Researcher: The target is the bacterial UPF0260 protein J7S20_10670, or possibly one domain of it: MSDRFWEGDTRLDQLDRAQWEALCDGCGKCCLHKLEDADTGALAATNVACRLLDTEAARCRDYRHRHAHVPDCIRLTPRDAATFRWLPSTCAYRLRAEGKPLPDWHYLVCGDREAVHRAGESTRGWTVSEDEAEDLEHHMTDREL

The starting design is a 64-residue minibinder: QNHKIPGHRQRMDVEKVLSVLREKVRKYGLDIDVDRKFEIAKNILGLSPREAFLLILEDIRAAQ

Predicted complex (target, then binder):
Amino acid sequence: MSDRFWEGDTRLDQLDRAQWEALCDGCGKCCLHKLEDADTGALAATNVACRLLDTEAARCRDYRHRHAHVPDCIRLTPRDAATFRWLPSTCAYRLRAEGKPLPDWHYLVCGDREAVHRAGESTRGWTVSEDEAEDLEHHMTDREL
Amino acid sequence: QNHKIPGHRQRMDVEKVLSVLREKVRKYGLDIDVDRKFEIAKNILGLSPREAFLLILEDIRAAQ
């Protein structure tokens, strides 16, 4: 019996805690700040990361206690994964909520946790911490979310 | 339910966007009317503020 929980018809609400946490590709992009157009609601990506994100490791420095430092940090549930338009288009939670396959560079598919970085789909190499940034409007990028 | 903040979102300040562009024009000594180009991009071409920003930024880069 296959235990490939990231494929097929497995729904996000059927995952146990370990499977849920393992689904994350480690990209770090959900921790980037975004600007919202007041008129249309359209989102503009920035290269500015939450102060807890280690942008080169693409990991939160204190994931377990992140809400003590950043009360507004995401609390993602299976129900929310299908509806949050601010999740990156490559986010594993979003893709699986939409019934789409994980990308070939996802470590569950290819076996290599560094592939997301080599694909250019993580925060590595182009983002800066909010502690070092100017106003977000100086940091807009042409990258999609 | 707790107070979810969807992915570190902040409201875009269009005046700050314009200020970024004006500063670049001034710094490089360029003769580009940012405010007029932004108005055209938004009101005639129907571009979002992000699209207008990127379009004008390309004009600035080309003029250097």

Where does it sit?

Modeller: A binder strand pairs with the target strand around Lys34 and Glu36, while binder helices cover the target from Asp135 to Asp142. Every structure and outcome here reflects a computed view of the interface rather than an experiment.

Researcher: Taking that design as the parent, what does K4M do?

Modeller: It is predicted to diminish binding. The binder's loop residue Lys4 has no consistent target partner, so its contacts don't explain why this candidate cannot be placed reliably.

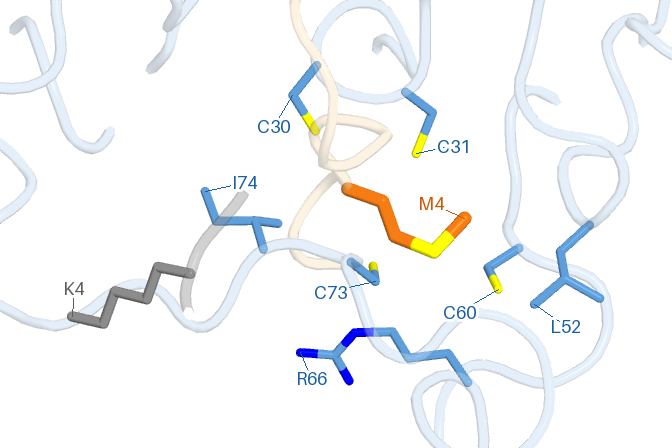
K4M overlaid on the parent's pose near target Cys30, Cys73 and Ile74, with the old side chain gray, the new one orange and target residues blue. In every panel, a dashed line is a polar contact in that particular model; only those that persist from model to model count as bonds in the text.

Researcher: And R9D/D13L?

Modeller: This pair is predicted to diminish binding sharply, leaving the pose uncertain. Binder Arg9 lies against target Lys34, Leu43 and Trp86, while binder Asp13 hydrogen-bonds through its backbone to target Glu137. A short, acidic aspartate may replace arginine poorly, but either mutation could be responsible.

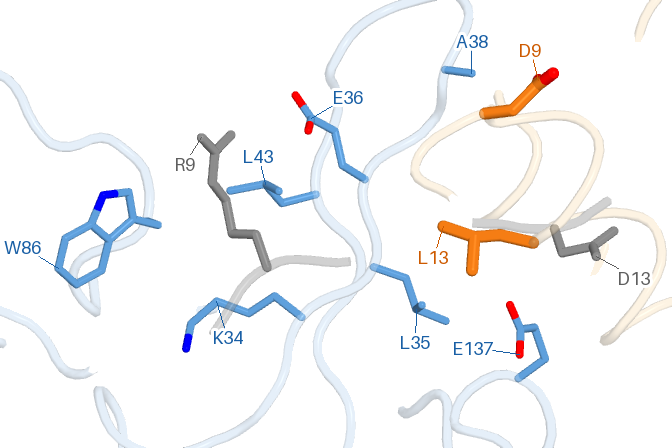
R9D/D13L overlaid on the parent's pose near target Lys34, Trp86 and Glu137.

Researcher: What about I5P?

Modeller: Predicted binding is essentially unchanged, and the parent stays. The loop isoleucine only grazes target Asp72 and Ile74, and proline still brushes Asp72, so there seems little to lose.

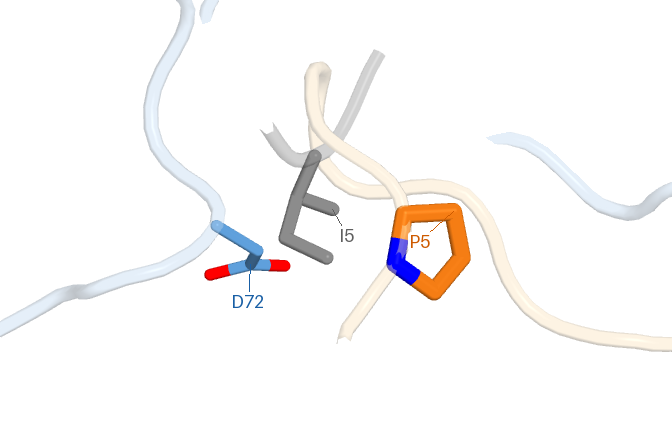
I5P beside target Asp72.

Researcher: How does V20R/R50Q fare?

Modeller: It is predicted to diminish binding. Binder Val20 rests on target His138, and binder Arg50 touches target Ala44 and hydrogen-bonds to the backbone of Thr141 and Asp142. Without a dependable pose, it is unclear which helix position suffers.

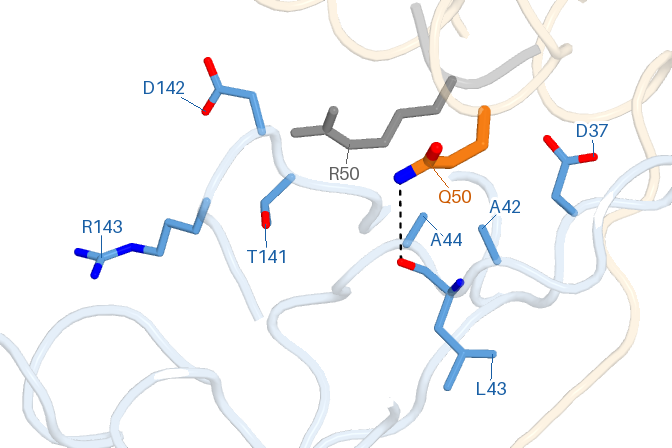
R50Q near target Ala44, Thr141 and Asp142.

Researcher: And I5L?

Modeller: Leucine is predicted to boost binding, and this candidate becomes the parent. It only skims target Glu36 and Asp72, but binder His8 gains hydrogen bonds with Asp72, while binder Arg50 loses its bond to target Thr141. The benefit may be indirect, through the loop settling differently.

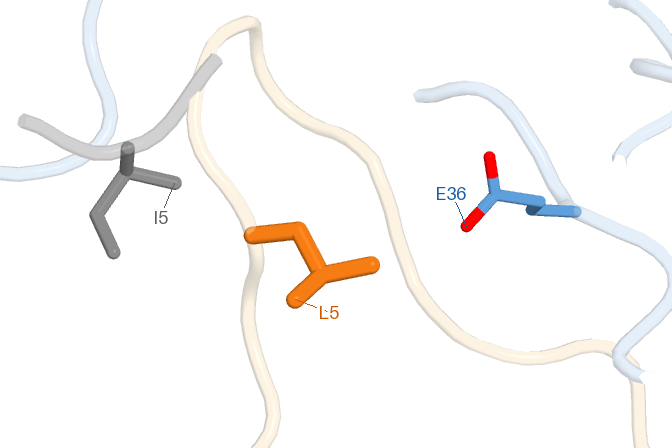
I5L near target Glu36, with the old binder overlaid on the new pose.

Researcher: What happens with R9V/V17H?

Modeller: Binding is predicted to diminish greatly, and no clear pose emerges. The parent's Arg9 now forms a salt bridge with target Glu36, which valine cannot make. Its Val17 sits against target Glu137 and Met140, where histidine may be too bulky. The effects cannot be separated.

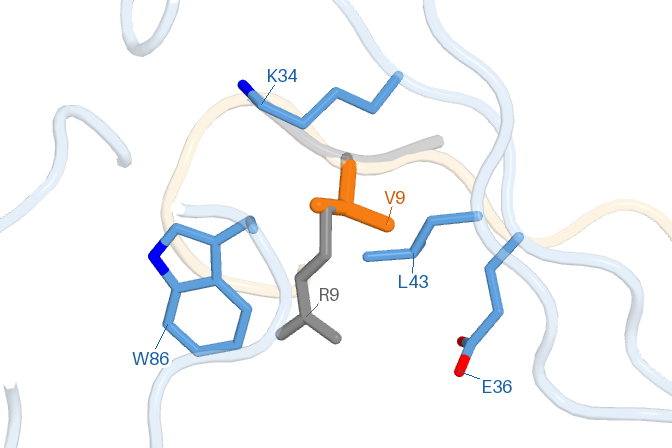
R9V among target Lys34, Glu36, Leu43 and Trp86.

Researcher: What about M12I?

Modeller: It is predicted to diminish binding. Isoleucine keeps methionine's contact with target Leu35 and backbone bond with Glu36, and adds packing against Glu36 and Asp37. Those contacts don't explain the decline, though a branched side chain may fit less comfortably.

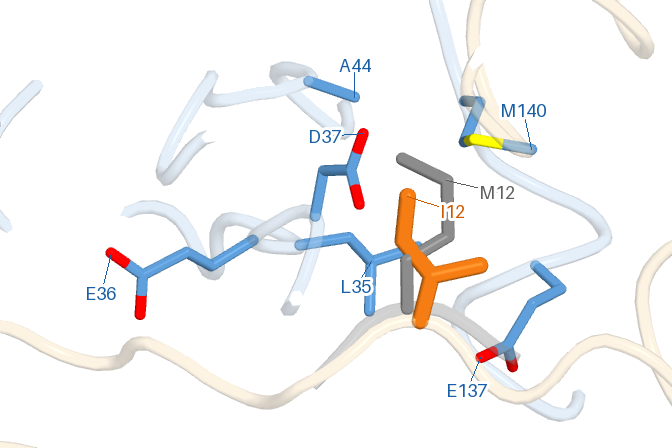
M12I beside target Leu35, Glu36 and Asp37.

Researcher: What does G7M/D13S do?

Modeller: These two loop mutations are predicted to diminish binding drastically, and the pose becomes unreliable. In the parent, both positions bond through their backbones: binder Gly7 to target Lys34 and Asp72, and binder Asp13 to target Glu137. Methionine may crowd a spot that suits tiny glycine, but the loss of Asp13 could also matter.

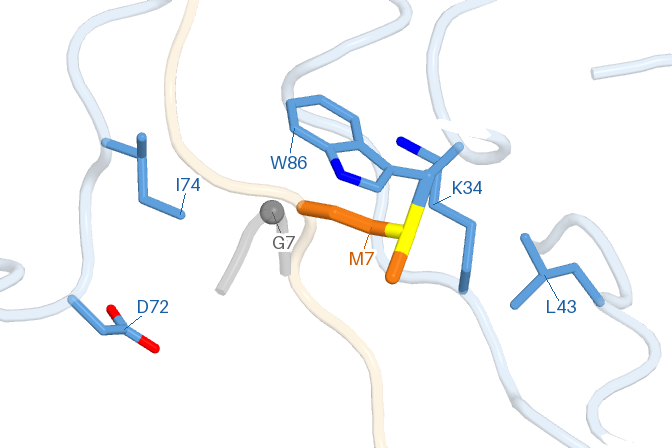
G7M near target Lys34, Asp72 and Trp86.

Researcher: And R9K?

Modeller: Lysine is predicted to diminish binding. It retains target Leu43 and Trp86 but loses the Lys34 contact and Glu36 salt bridge, and binder His8 loses its bonds to target Asp72. Charge alone seems insufficient, perhaps because arginine's broad guanidinium group spans this patch better.

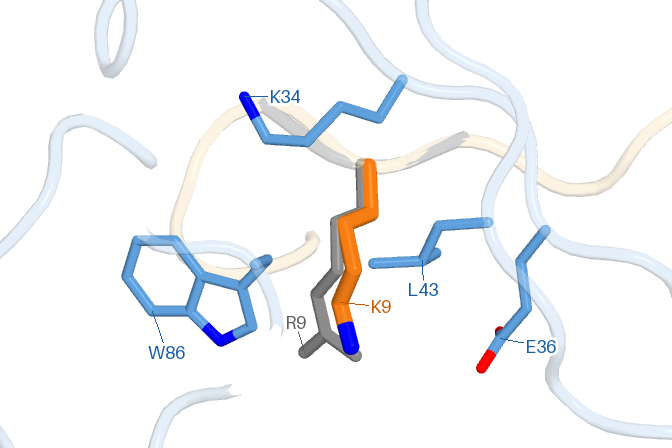
R9K among target Lys34, Glu36, Leu43 and Trp86.

Researcher: How about H8V/K16N?

Modeller: Together they are predicted to diminish binding severely, with no trustworthy placement. Binder His8 nestles among target Cys31, His33, Cys50 and Cys73, and binder Lys16 forms a salt bridge with target Asp135. Valine lacks histidine's polar ring and asparagine lacks lysine's charge, so both could contribute.

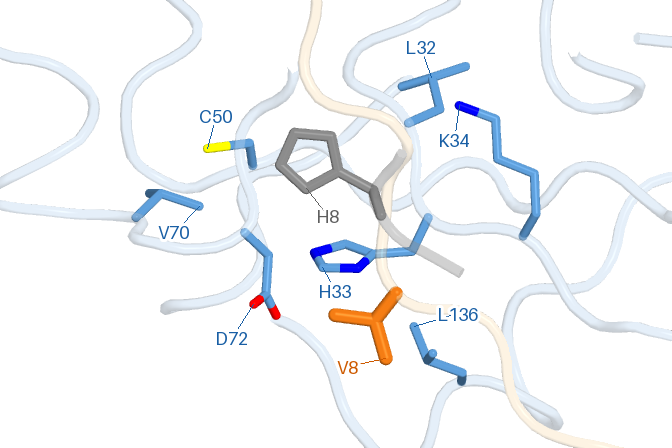
H8V near target His33, Cys50 and Asp72.

Researcher: What does R50M do?

Modeller: It is predicted to boost binding and is carried forward. In the parent, arginine touches target Ala44 and bonds to the backbone of Arg143. Methionine settles against target Leu35 through Asp37, Ala42 through Ala44, and Met140, and its backbone bonds to Asp37. A flexible, nonpolar chain probably suits this strand surface better. Binder Met12 and Leu57 also gain packing, while Arg11 and Pro49 lose some.

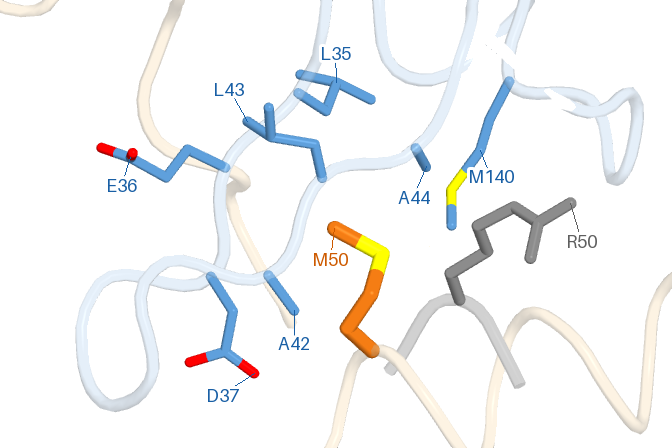
R50M among target Leu35, Asp37, Ala44 and Met140.

Researcher: And P49N?

Modeller: Predicted binding holds level, so the parent is retained. Proline at this helix position hardly reaches target Asp37, and asparagine only brushes Asp37 and Asp39.

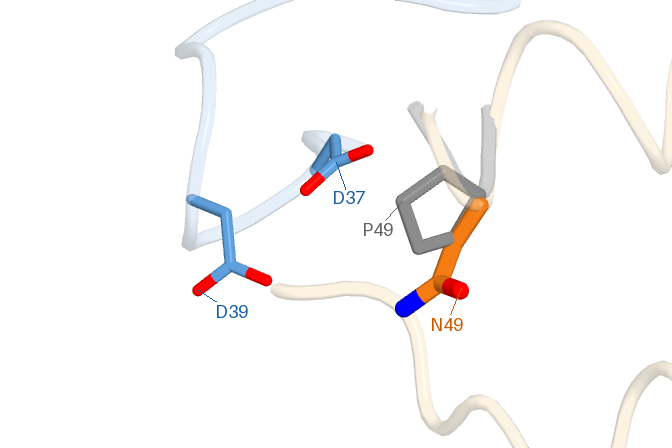
P49N near target Asp37 and Asp39.

Researcher: What about Q10L/M50H?

Modeller: This candidate is predicted to diminish binding markedly. Binder Leu10 preserves the strand pairing and adds contact with target His33, but binder His50 keeps only target Ala44 from methionine's broad footprint. Binder Lys4 also nears the like-charged target Arg51. Lost packing at position 50 is a plausible cause, though it is not isolated.

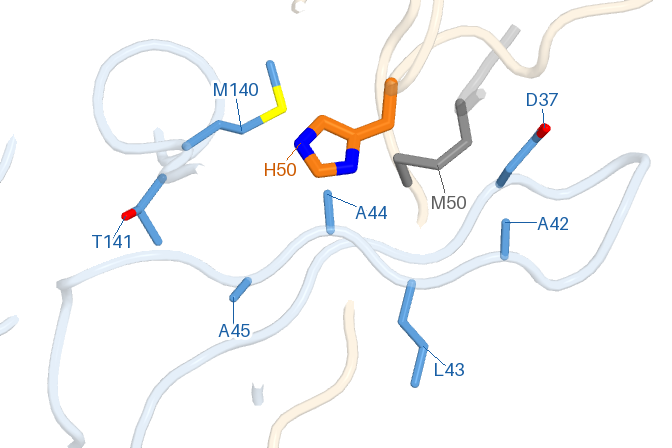
M50H near target Asp37, Ala44 and Met140.

Researcher: How does Q10A fare?

Modeller: It is predicted to leave binding about the same and is not kept. Alanine gives up glutamine's contact with target Leu136 but retains the backbone bonds with Lys34 and Glu36, suggesting that this position works mainly through its backbone.

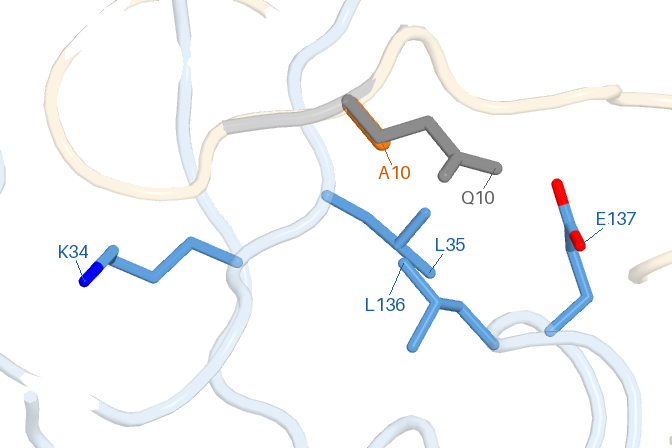
Q10A near target Lys34 and Leu136.

Researcher: And H8P/L54R?

Modeller: Binding is predicted to diminish steeply. Binder Pro8 keeps target His33 and Lys34 but loses the cysteines and Asp72. The pose shifts, and binder Gly7 and Arg9 lose polar contacts. Binder Arg54 meets target Asp142 as leucine does. Proline may suit the strand poorly, but its share is uncertain.

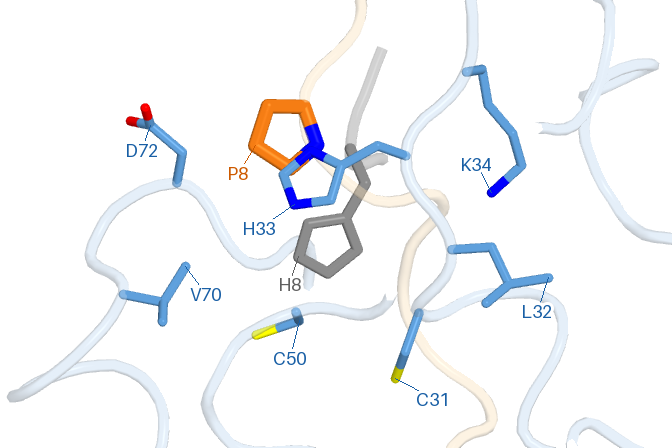
H8P near target Cys31, His33, Lys34 and Asp72.

Researcher: What happens with P49N/E58R?

Modeller: The pair is predicted to boost binding, giving a new parent. Binder Asn49 only grazes target Asp37 and Asp39, and binder position 58 skims target Asp142 before and after. Since P49N alone is neutral, E58R appears to matter, alone or in combination. Replacing a negative charge with a positive one near that aspartate may help at a distance.

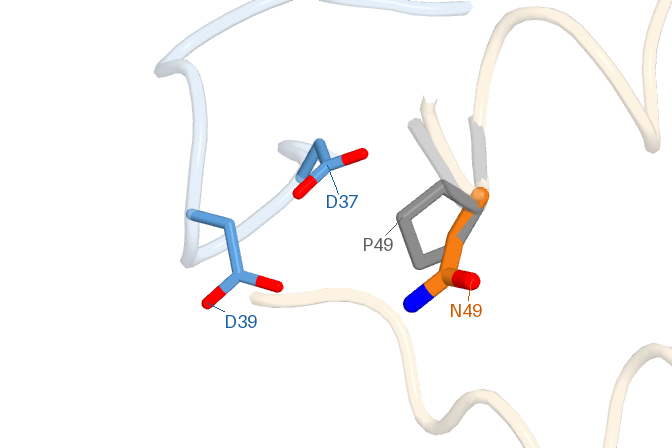
P49N beside target Asp37 and Asp39.

Researcher: How about N49H/R61Y?

Modeller: It is predicted to diminish binding heavily. Binder His49 gains hydrogen bonds to target Asp37 and Asp39, but tyrosine forfeits binder Arg61's salt bridge with target Asp142, and binder Met12, Met50 and Phe53 lose some packing. The new polar contacts apparently fail to compensate, though neither mutation can be singled out.

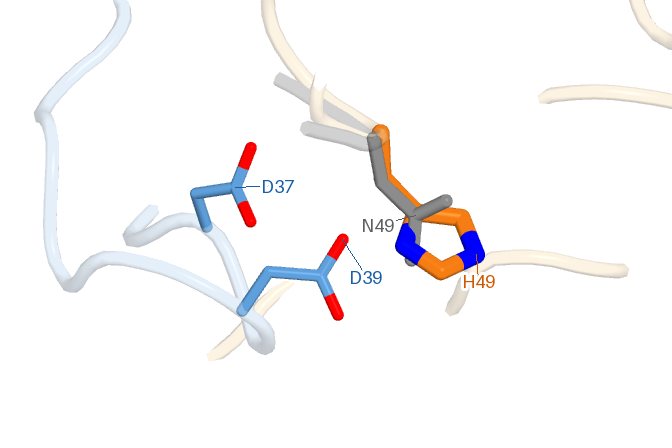
N49H beside target Asp37 and Asp39.

Researcher: And H8N/E23H?

Modeller: Little change in binding is predicted, and the parent stands. Binder Asn8 keeps target His33 and Lys34 and trades histidine's other contacts for hydrogen bonds to the backbone of target Cys30 and Leu32. These may offset polar contacts lost by binder Gly7 and Arg9. Binder position 23 loses only a faint touch on target His138.

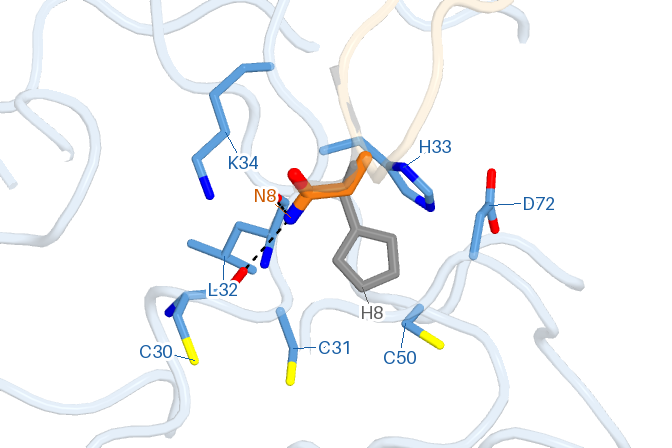
H8N near target Cys30, Leu32, His33 and Lys34.

Researcher: Which candidate is best overall?

Modeller: The one carrying I5L/P49N/R50M/E58R, which is predicted to boost binding greatly over the start: QNHKLPGHRQRMDVEKVLSVLREKVRKYGLDIDVDRKFEIAKNILGLSNMEAFLLILRDIRAAQ

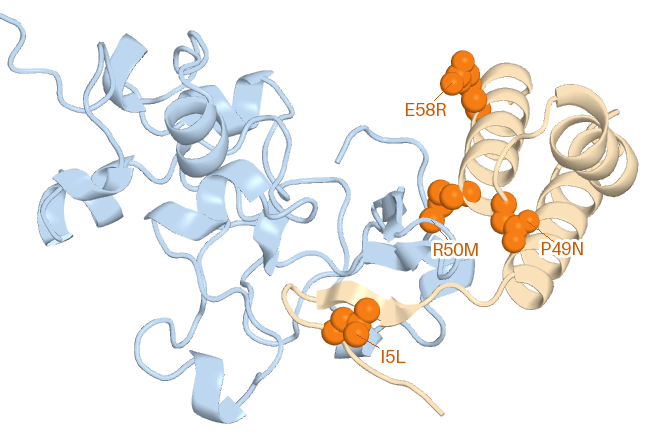
The final complex, with the target pale blue, the binder pale orange and the I5L/P49N/R50M/E58R side chains as orange spheres.

Researcher: So what does this target want from a binder?

Modeller: The predictions favor a binder strand paired with target Lys34 and Glu36. Along it, they favor a hydrogen-bonding side chain at position 8, histidine or perhaps asparagine, arginine at 9 and methionine at 12, with leucine at 5 in the preceding loop. Position 10 tolerates alanine.

On the binder's helices, they favor methionine at 50 against the target's strands. The best candidate also keeps nonpolar Val17, Phe53 and Leu57 around target Met140, and places positive charge near acids: binder Lys16 by target Asp135, and binder Arg58 and Arg61 by target Asp142. Support for those charges comes from paired mutations and is less direct.

They disfavor methionine at binder position 4, lysine at 9 and isoleucine at 12, along with combinations that remove Gly7 or Arg9, put a nonpolar residue at 8 or erode the packing around Met50.